# Editing a minibinder against a Paenibacillus DUF6385 protein

The target is a DUF6385 domain-containing protein from Paenibacillus.

Target sequence: MVRCRIKTCRRRAAKAKKKCLRKKKTAVAVRFIAKRICGLVISDRLRELPPQNTSKLTVYSYAIVNRSKEPIIARVEVSPNKDDFASDREATVPPDETIVIVPTRFLKYTRIALQTASDASIAAECDVYFQAQTFIGYKPAG

Starting minibinder: VHYPFPIKKISKSDTYSELEKDHKIYMEIIQFYLEESKKDPEGTKLYDEYYEQSLDVWEAIWNLQ

Here is the predicted structure of the unmutated complex.
């Protein structure tokens, strides 16, 4: 006599566990980042500052302070891979003025490129600021 | 023209203050050779060489912040 056992077992045990598998996050902190390089000498030759990984930044801006009598062209460039850059936004920094440039396109890497607006190898001087906010992970015990 | 600064390799032990001093010196040298490049093609070579070295100092300053 071979009887297939009718299971009285319901599928309740499997359902009871699914509510407990969610990973916990307790808090998210905000970090402000501020970097600068002051007293950069710029010519009519385009010069790129080193690229940054901006993929985890929620907002960021460059500010360029022109310390000279020569107009400066500032160009934000963005890249998905650190090797291939596209111009995103360009602005002229008038003599003795400050401008802020923010990318309009969001890619993994960002850099600023600078040159004088003049063709005559005339030196300009500027300060470059980078400021950003980001969220950082927060440890539960803390 | 002789500048007192030999080519320097950036070290992890360099402080922000040391790197800022190096940066200022490189910018003075670069400005000098930018003016020399108007008169002499060899000035262009030295401008480019010192500018490339200055990029390493810029990156080090940037990364220390």
């Amino acid at each position: 006599m071979v009887r297939c056992r009718i299971k009285t077992c319901r599928r309740r045990a499997a359902k009871a566990k699914k509510k407990c598998l969610r990973k916990k996050k307790t808090a998210v902190a905000v970090r402000f980042i501020a970097k600068r390089i002051c007293g950069l000498v710029i010519s009519d030759r385009l010069r790129e500052l080193p690229p940054q990984n901006t993929s985890k930044l929620t907002v960021y801006s460059y500010a360029i302070v022109n310390r000279s009598k020569e107009p400066i062209i500032a160009r934000v460039e963005v890249s998905p891979n650190k090797d291939d850059f596209a111009s995103d936004r360009e602005a002229t920094v008038p003599p003795d003025e400050t401008i802020v440039i923010v990318p309009t396109r969001f890619l993994k890497y960002t850099r600023i490129a600078l040159q004088t607006a003049s063709d005559a190898s005339i030196a300009a001087e500027c300060d470059v600021y980078f400021q950003a906010q980001t969220f950082i992970g927060y440890k539960p015990a803390g | 023209v002789h500048y007192p600064f030999p080519i320097k390799k950036i070290s992890k032990s360099d402080t922000y203050s040391e790197l800022e001093k190096d940066h200022k010196i490189y910018m003075e040298i670069i400005q000098f050779y930018l003016e020399e490049s108007k008169k002499d093609p060899e000035g262009t070579k030295l401008y480019d060489e010192y500018y490339e070295q200055s990029l390493d100092v810029w990156e080090a300053i940037w990364n220390l912040q």

All structures and binding effects described here are computed, and none has been tested experimentally.

## 1. Tyr51 to His, Gln65 to Leu

This pair was predicted to destabilize the complex and was dropped. His51 added a hydrogen bond to target Arg47, but the binder's Asp48 lost its salt bridge to that arginine. Leucine at the binder's tip could not replace Gln65's hydrogen bond to the backbone of target Arg36. Either edit could be responsible.

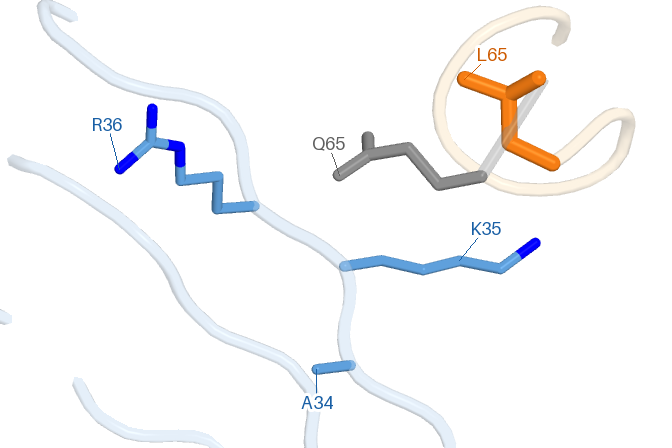
Gln65 to Leu beside target Ala34, Lys35 and Arg36, with the old side chain gray, the new one orange and target residues blue. Each close-up shows one of several predicted models, with close polar atoms joined by dashes; only those that persist from model to model count as bonds in the text.

## 2. Gln31 to His, Tyr47 to Asp

Predicted affinity was essentially unchanged, so the starting sequence remained the working design. His31 rested against target Val41, which glutamine had only grazed. Asp47 gave up the tyrosine's hydrogen bond to target Ser43 and its contact with Arg45. Gain and loss may have canceled.

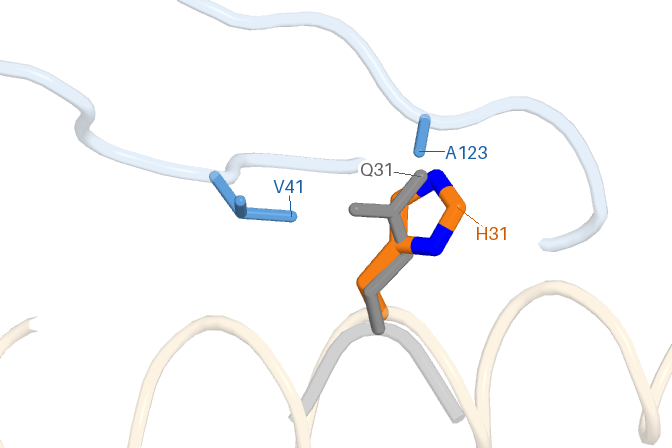
Gln31 to His near target Val41 and Ala123.

## 3. Glu59 to Arg

The edit was computed to be neutral and was not kept. Both side chains lay against target Pro50, suggesting that charge matters little at this spot on the binder's second helix.

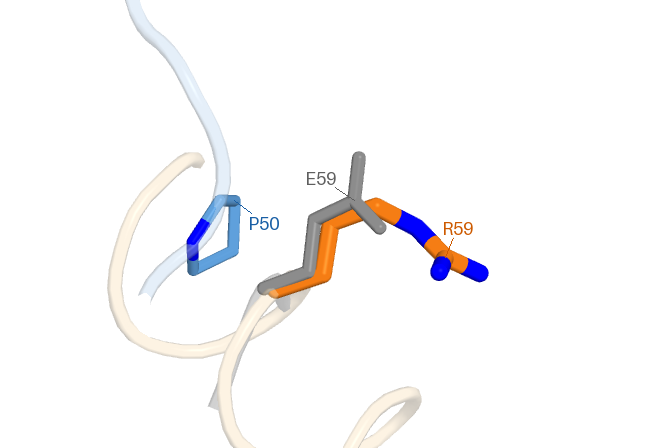
Glu59 to Arg beside target Pro50.

## 4. Tyr16 to Phe, Glu52 to Asp

These conservative edits left predicted affinity about the same and were set aside. Before and after, binder position 16 only brushed target Arg36, and position 52 only brushed Arg47.

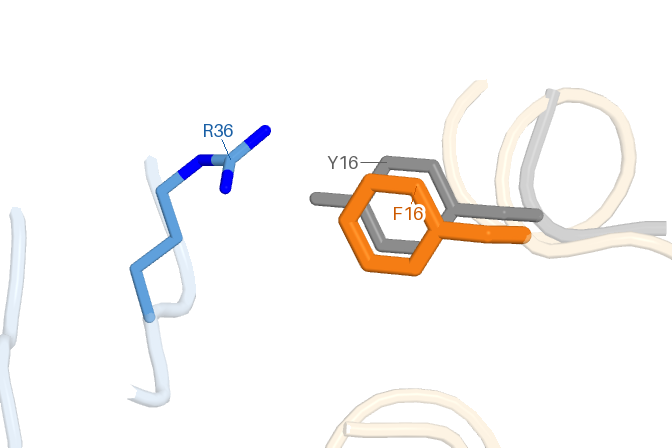
Tyr16 to Phe near target Arg36.

## 5. Tyr16 to Leu

Predicted affinity increased, and this became the working design. Tyrosine had only skimmed target Arg36, and leucine made no lasting contact, so the interface offers no explanation. Leucine may simply suit the binder's first helix better than an aromatic residue.

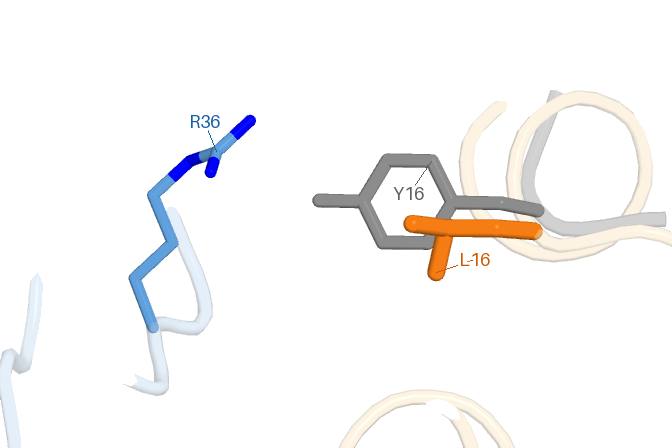
Tyr16 to Leu near target Arg36.

## 6. Met27 to Leu, Tyr47 to Leu, Tyr51 to Glu

Together these were computed to be strongly unfavorable and were discarded. Leu27 touched target Gly39 and Val41, losing methionine's contact with Leu40. Leu47 no longer held target Ser43 or Arg45. Glu51 formed a salt bridge with target Arg45 but surrendered the hydrogen bond that tyrosine made to the Val41 backbone in the working design. The penalty cannot be assigned to one edit.

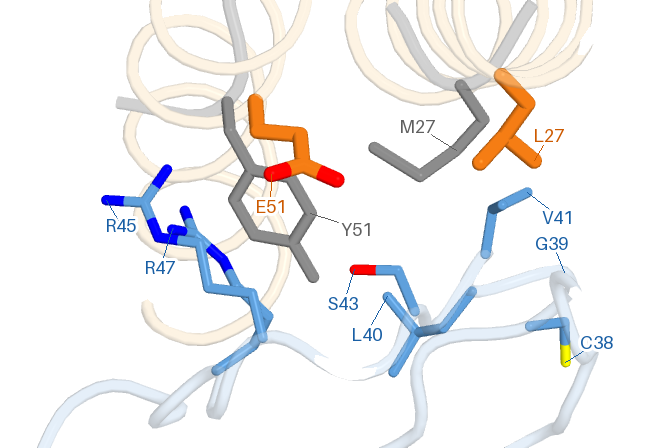
Met27 to Leu and Tyr51 to Glu with target Cys38 through Val41, Ser43, Arg45 and Arg47.

## 7. Val1 to Gln, Gln31 to Arg

The pair was predicted to stabilize the complex, and both edits entered the working design. Position 1 had no stable target contact in either form. Arg31, on the first helix, laid its long chain against target Val41 and reached Glu125 for a salt bridge, making it the likelier contributor.

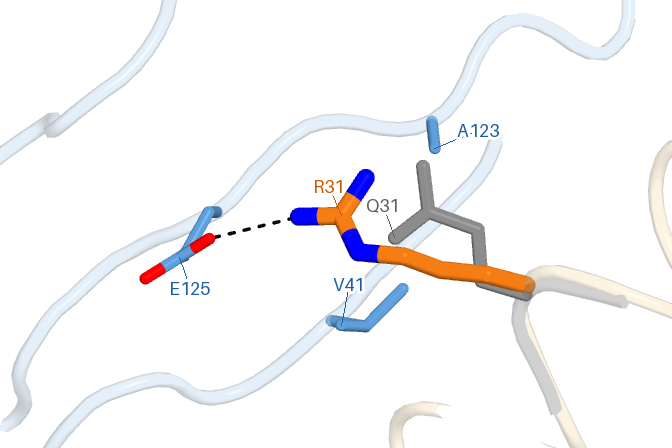
Gln31 to Arg among target Val41, Ala123 and Glu125.

## 8. Thr44 to Ile, Trp58 to Ile

Predicted affinity held roughly steady, and the working design stayed as it was. Ile44 leaned on target Arg45, which threonine had scarcely reached. The smaller Ile58 kept tryptophan's contacts with target Ile37 and Pro50 but lost Leu49, suggesting that a large ring is dispensable here.

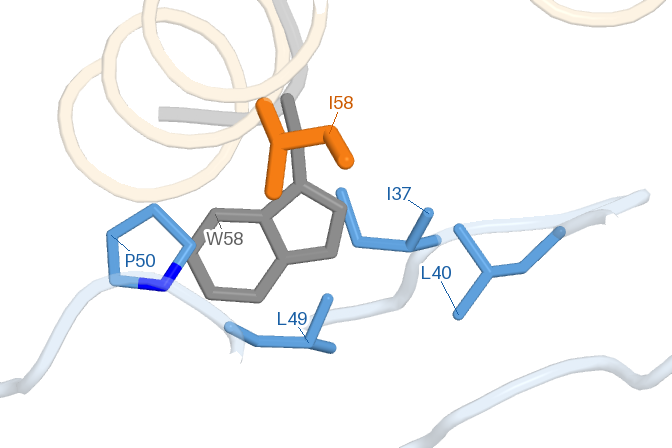
Trp58 to Ile with target Ile37, Leu40, Leu49 and Pro50.

## 9. His23 to Tyr, Asp48 to Tyr, Trp58 to Leu

Predicted affinity decreased, and the edits were dropped. Tyr23 kept histidine's hydrogen bond to the target's Cys38 backbone and added one to Leu40, while Leu58 lost touch with target Leu49. Tyr48 lay against target Arg45 but, being uncharged, forfeited aspartate's salt bridges to Arg45 and Arg47. That is a plausible cause, though it was not isolated.

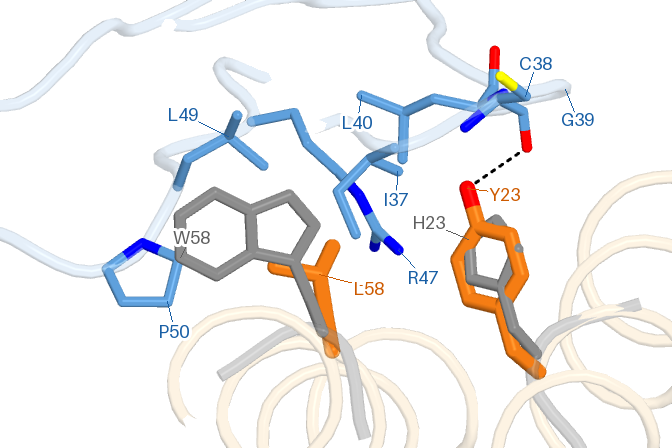
His23 to Tyr and Trp58 to Leu with target Ile37 through Leu40, Arg47, Leu49 and Pro50.

## 10. Arg31 to Gln

This reversal was predicted to destabilize the complex, so Arg31 stayed. Glutamine lost the salt bridge to target Glu125 and barely reached Val41. Because it changed alone, it supports crediting arginine for the gain in design 7.

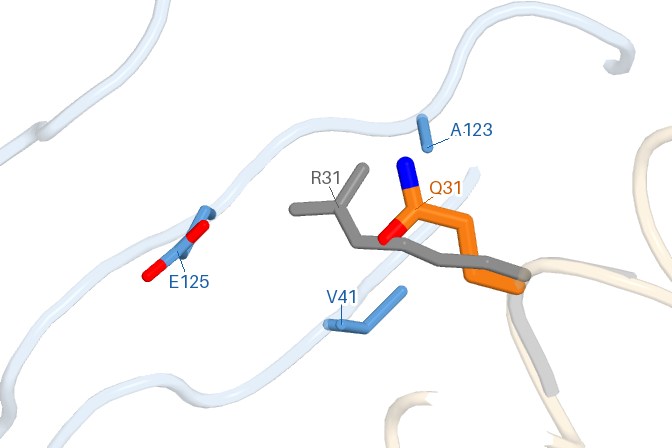
Arg31 to Gln among target Val41, Ala123 and Glu125.

## 11. Tyr51 to Glu

Alone, this edit was computed to be unfavorable and was not adopted. Glutamate formed salt bridges with target Arg45 and Arg47 but lost tyrosine's hydrogen bond to the Val41 backbone. Exposed charge pairs compete with water and may be worth less than a well-seated aromatic side chain.

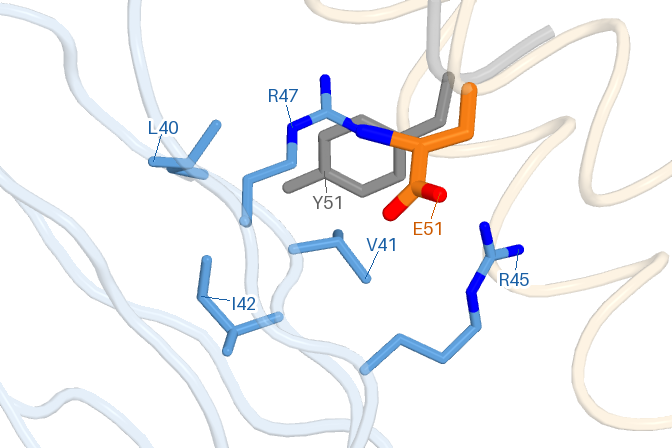
Tyr51 to Glu with target Leu40, Val41, Ile42, Arg45 and Arg47.

## 12. Tyr51 to Glu, Trp58 to Glu

Predicted affinity was about level with the working design, which was retained. This time Glu51 only grazed the target's arginines. Glu58 took up a salt bridge with target Arg47 while keeping contact with Ile37 and Pro50. It apparently offset the cost of Glu51, although contacts shifted elsewhere too.

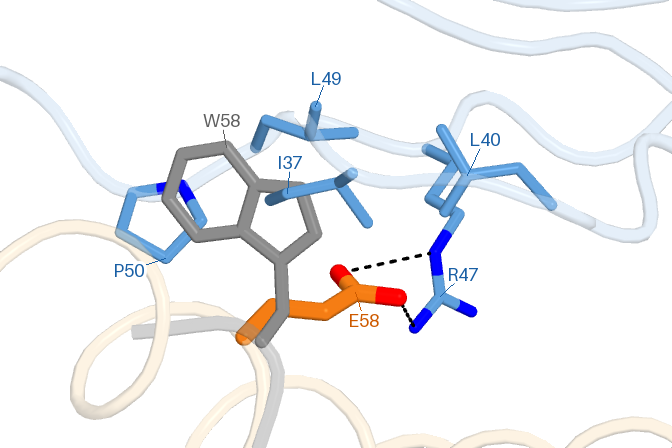
Trp58 to Glu with target Ile37, Leu40, Arg47, Leu49 and Pro50.

## 13. Glu59 to Pro

Proline lowered predicted affinity and was discarded. It still touched target Pro50, so lost contact does not explain the result. Proline lacks the backbone hydrogen that helices use for bonding, and it may have strained the second helix where arginine had been tolerated.

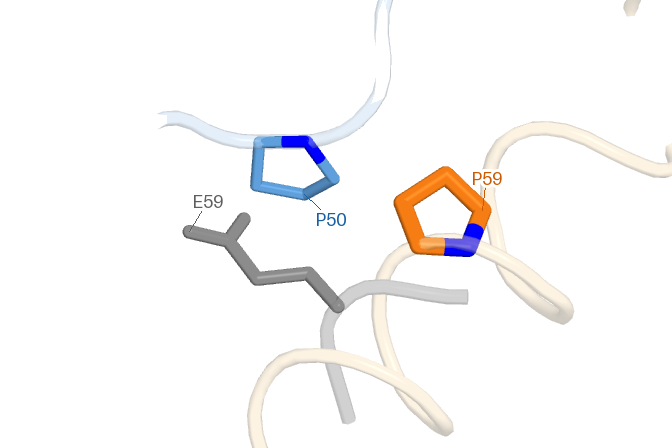
Glu59 to Pro beside target Pro50.

## 14. Ser11 to His, Thr44 to Ile, Trp58 to Ile

This combination was predicted to stabilize the complex and became the working design. As in design 8, Ile44 met target Arg45, and Ile58 held Ile37 and Pro50. The binder's Ile30 also settled against target Val41. Only His11 distinguished this sequence from that neutral design, yet this loop position made no steady target contact before or after, so its contribution remains unexplained.

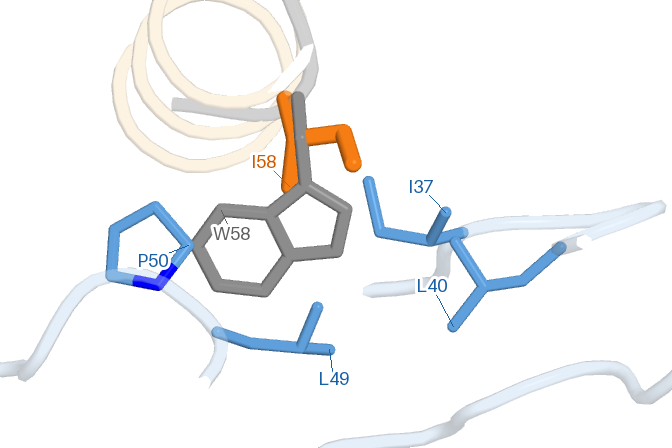
Trp58 to Ile with target Ile37, Leu40, Leu49 and Pro50.

## 15. Asp48 to Asn, Tyr51 to Leu, Glu59 to Ala

Predicted affinity decreased sharply, and none of the edits was kept. Neutral Asn48 lost the salt bridges to target Arg45 and Arg47. Leu51 still touched Arg47 but lost both the packing and the backbone hydrogen bond at target Val41. Ala59 stayed against target Pro50, making the other two edits likelier causes.

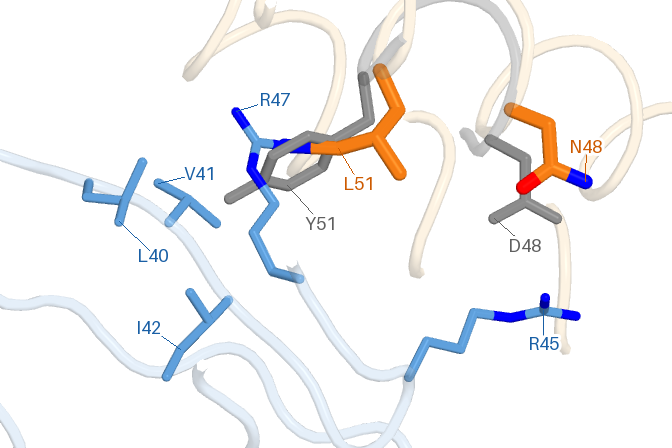
Tyr51 to Leu and Asp48 to Asn with target Leu40, Val41, Ile42, Arg45 and Arg47.

## 16. Lys38 to Leu, Tyr51 to Glu, Trp62 to Thr

These edits were computed to be highly unfavorable and were dropped. The binder could not be placed reliably, so its new contacts are unknown. Previously, Lys38 had touched target Ser121, Tyr51 had held Val41 and Arg47, and Trp62 had spread across target Lys35, Ile37, Leu49, Gln52 and Tyr62. Threonine is probably too small to cover that patch, but its effect was not separated from the others.

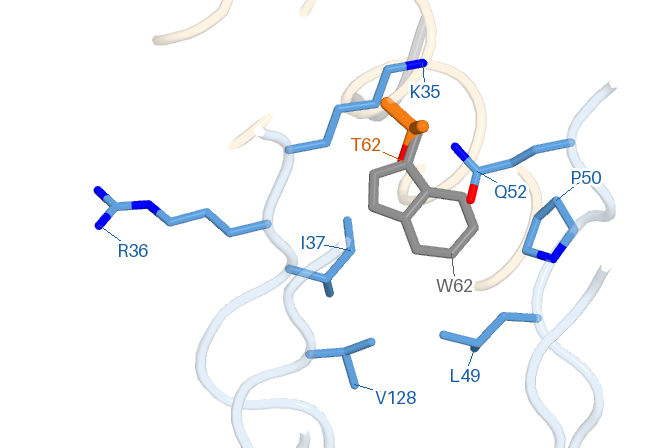
Trp62 to Thr, with the variant laid onto the earlier design's pose, among target Lys35, Arg36, Ile37, Leu49, Pro50, Gln52 and Val128.

## 17. Leu34 to Gln, Asp48 to Gln

This pair was predicted to destabilize the complex substantially and was also discarded. Gln34 kept leucine's contacts with target Ser43 and Ala123 but lost Ser121. Gln48 only skimmed the target arginines that aspartate had bridged, and the binder's Tyr51 lost its hydrogen bond to target Val41. Both edits may have contributed.

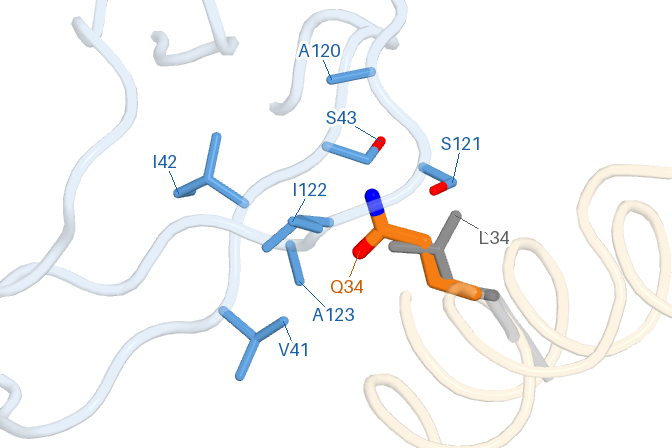
Leu34 to Gln with target Val41, Ile42, Ser43 and Ala120 through Ala123.

## What this target wants

Design 14 was the best overall, with a confidently modeled interface and much higher predicted affinity than the start. It carried Gln1, His11, Leu16, Arg31, Ile44 and Ile58.

Final sequence: QHYPFPIKKIHKSDTLSELEKDHKIYMEIIRFYLEESKKDPEGIKLYDEYYEQSLDVIEAIWNLQ

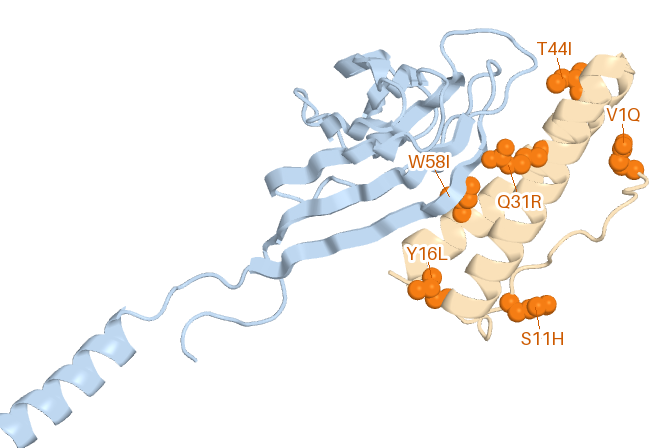
The final complex, with the target pale blue, the binder pale orange and side chains that differ from the start as orange spheres.

On the binder's first helix, the predictions favor arginine at 31, long enough to cross target Val41 and pair with Glu125. Around it, hydrophobic Met27, Ile30 and Leu34 cover target Leu40, Val41 and Ala123, while His23 hydrogen-bonds to the Cys38 backbone.

On the second helix, they favor an acid at 48 facing target Arg45 and Arg47, and tyrosine at 51 reaching the Val41 backbone. Every design that removed the charge at 48 fared worse, though always alongside other edits. A large aromatic at 62 and a hydrogen-bonding glutamine at 65 also look worth keeping for the target strand around Lys35 to Ile37, on similarly indirect evidence. Positions 58 and 59 appear more forgiving.

The predictions argue against proline at 59, glutamine in place of Arg31, and giving up Tyr51 merely to add salt bridges.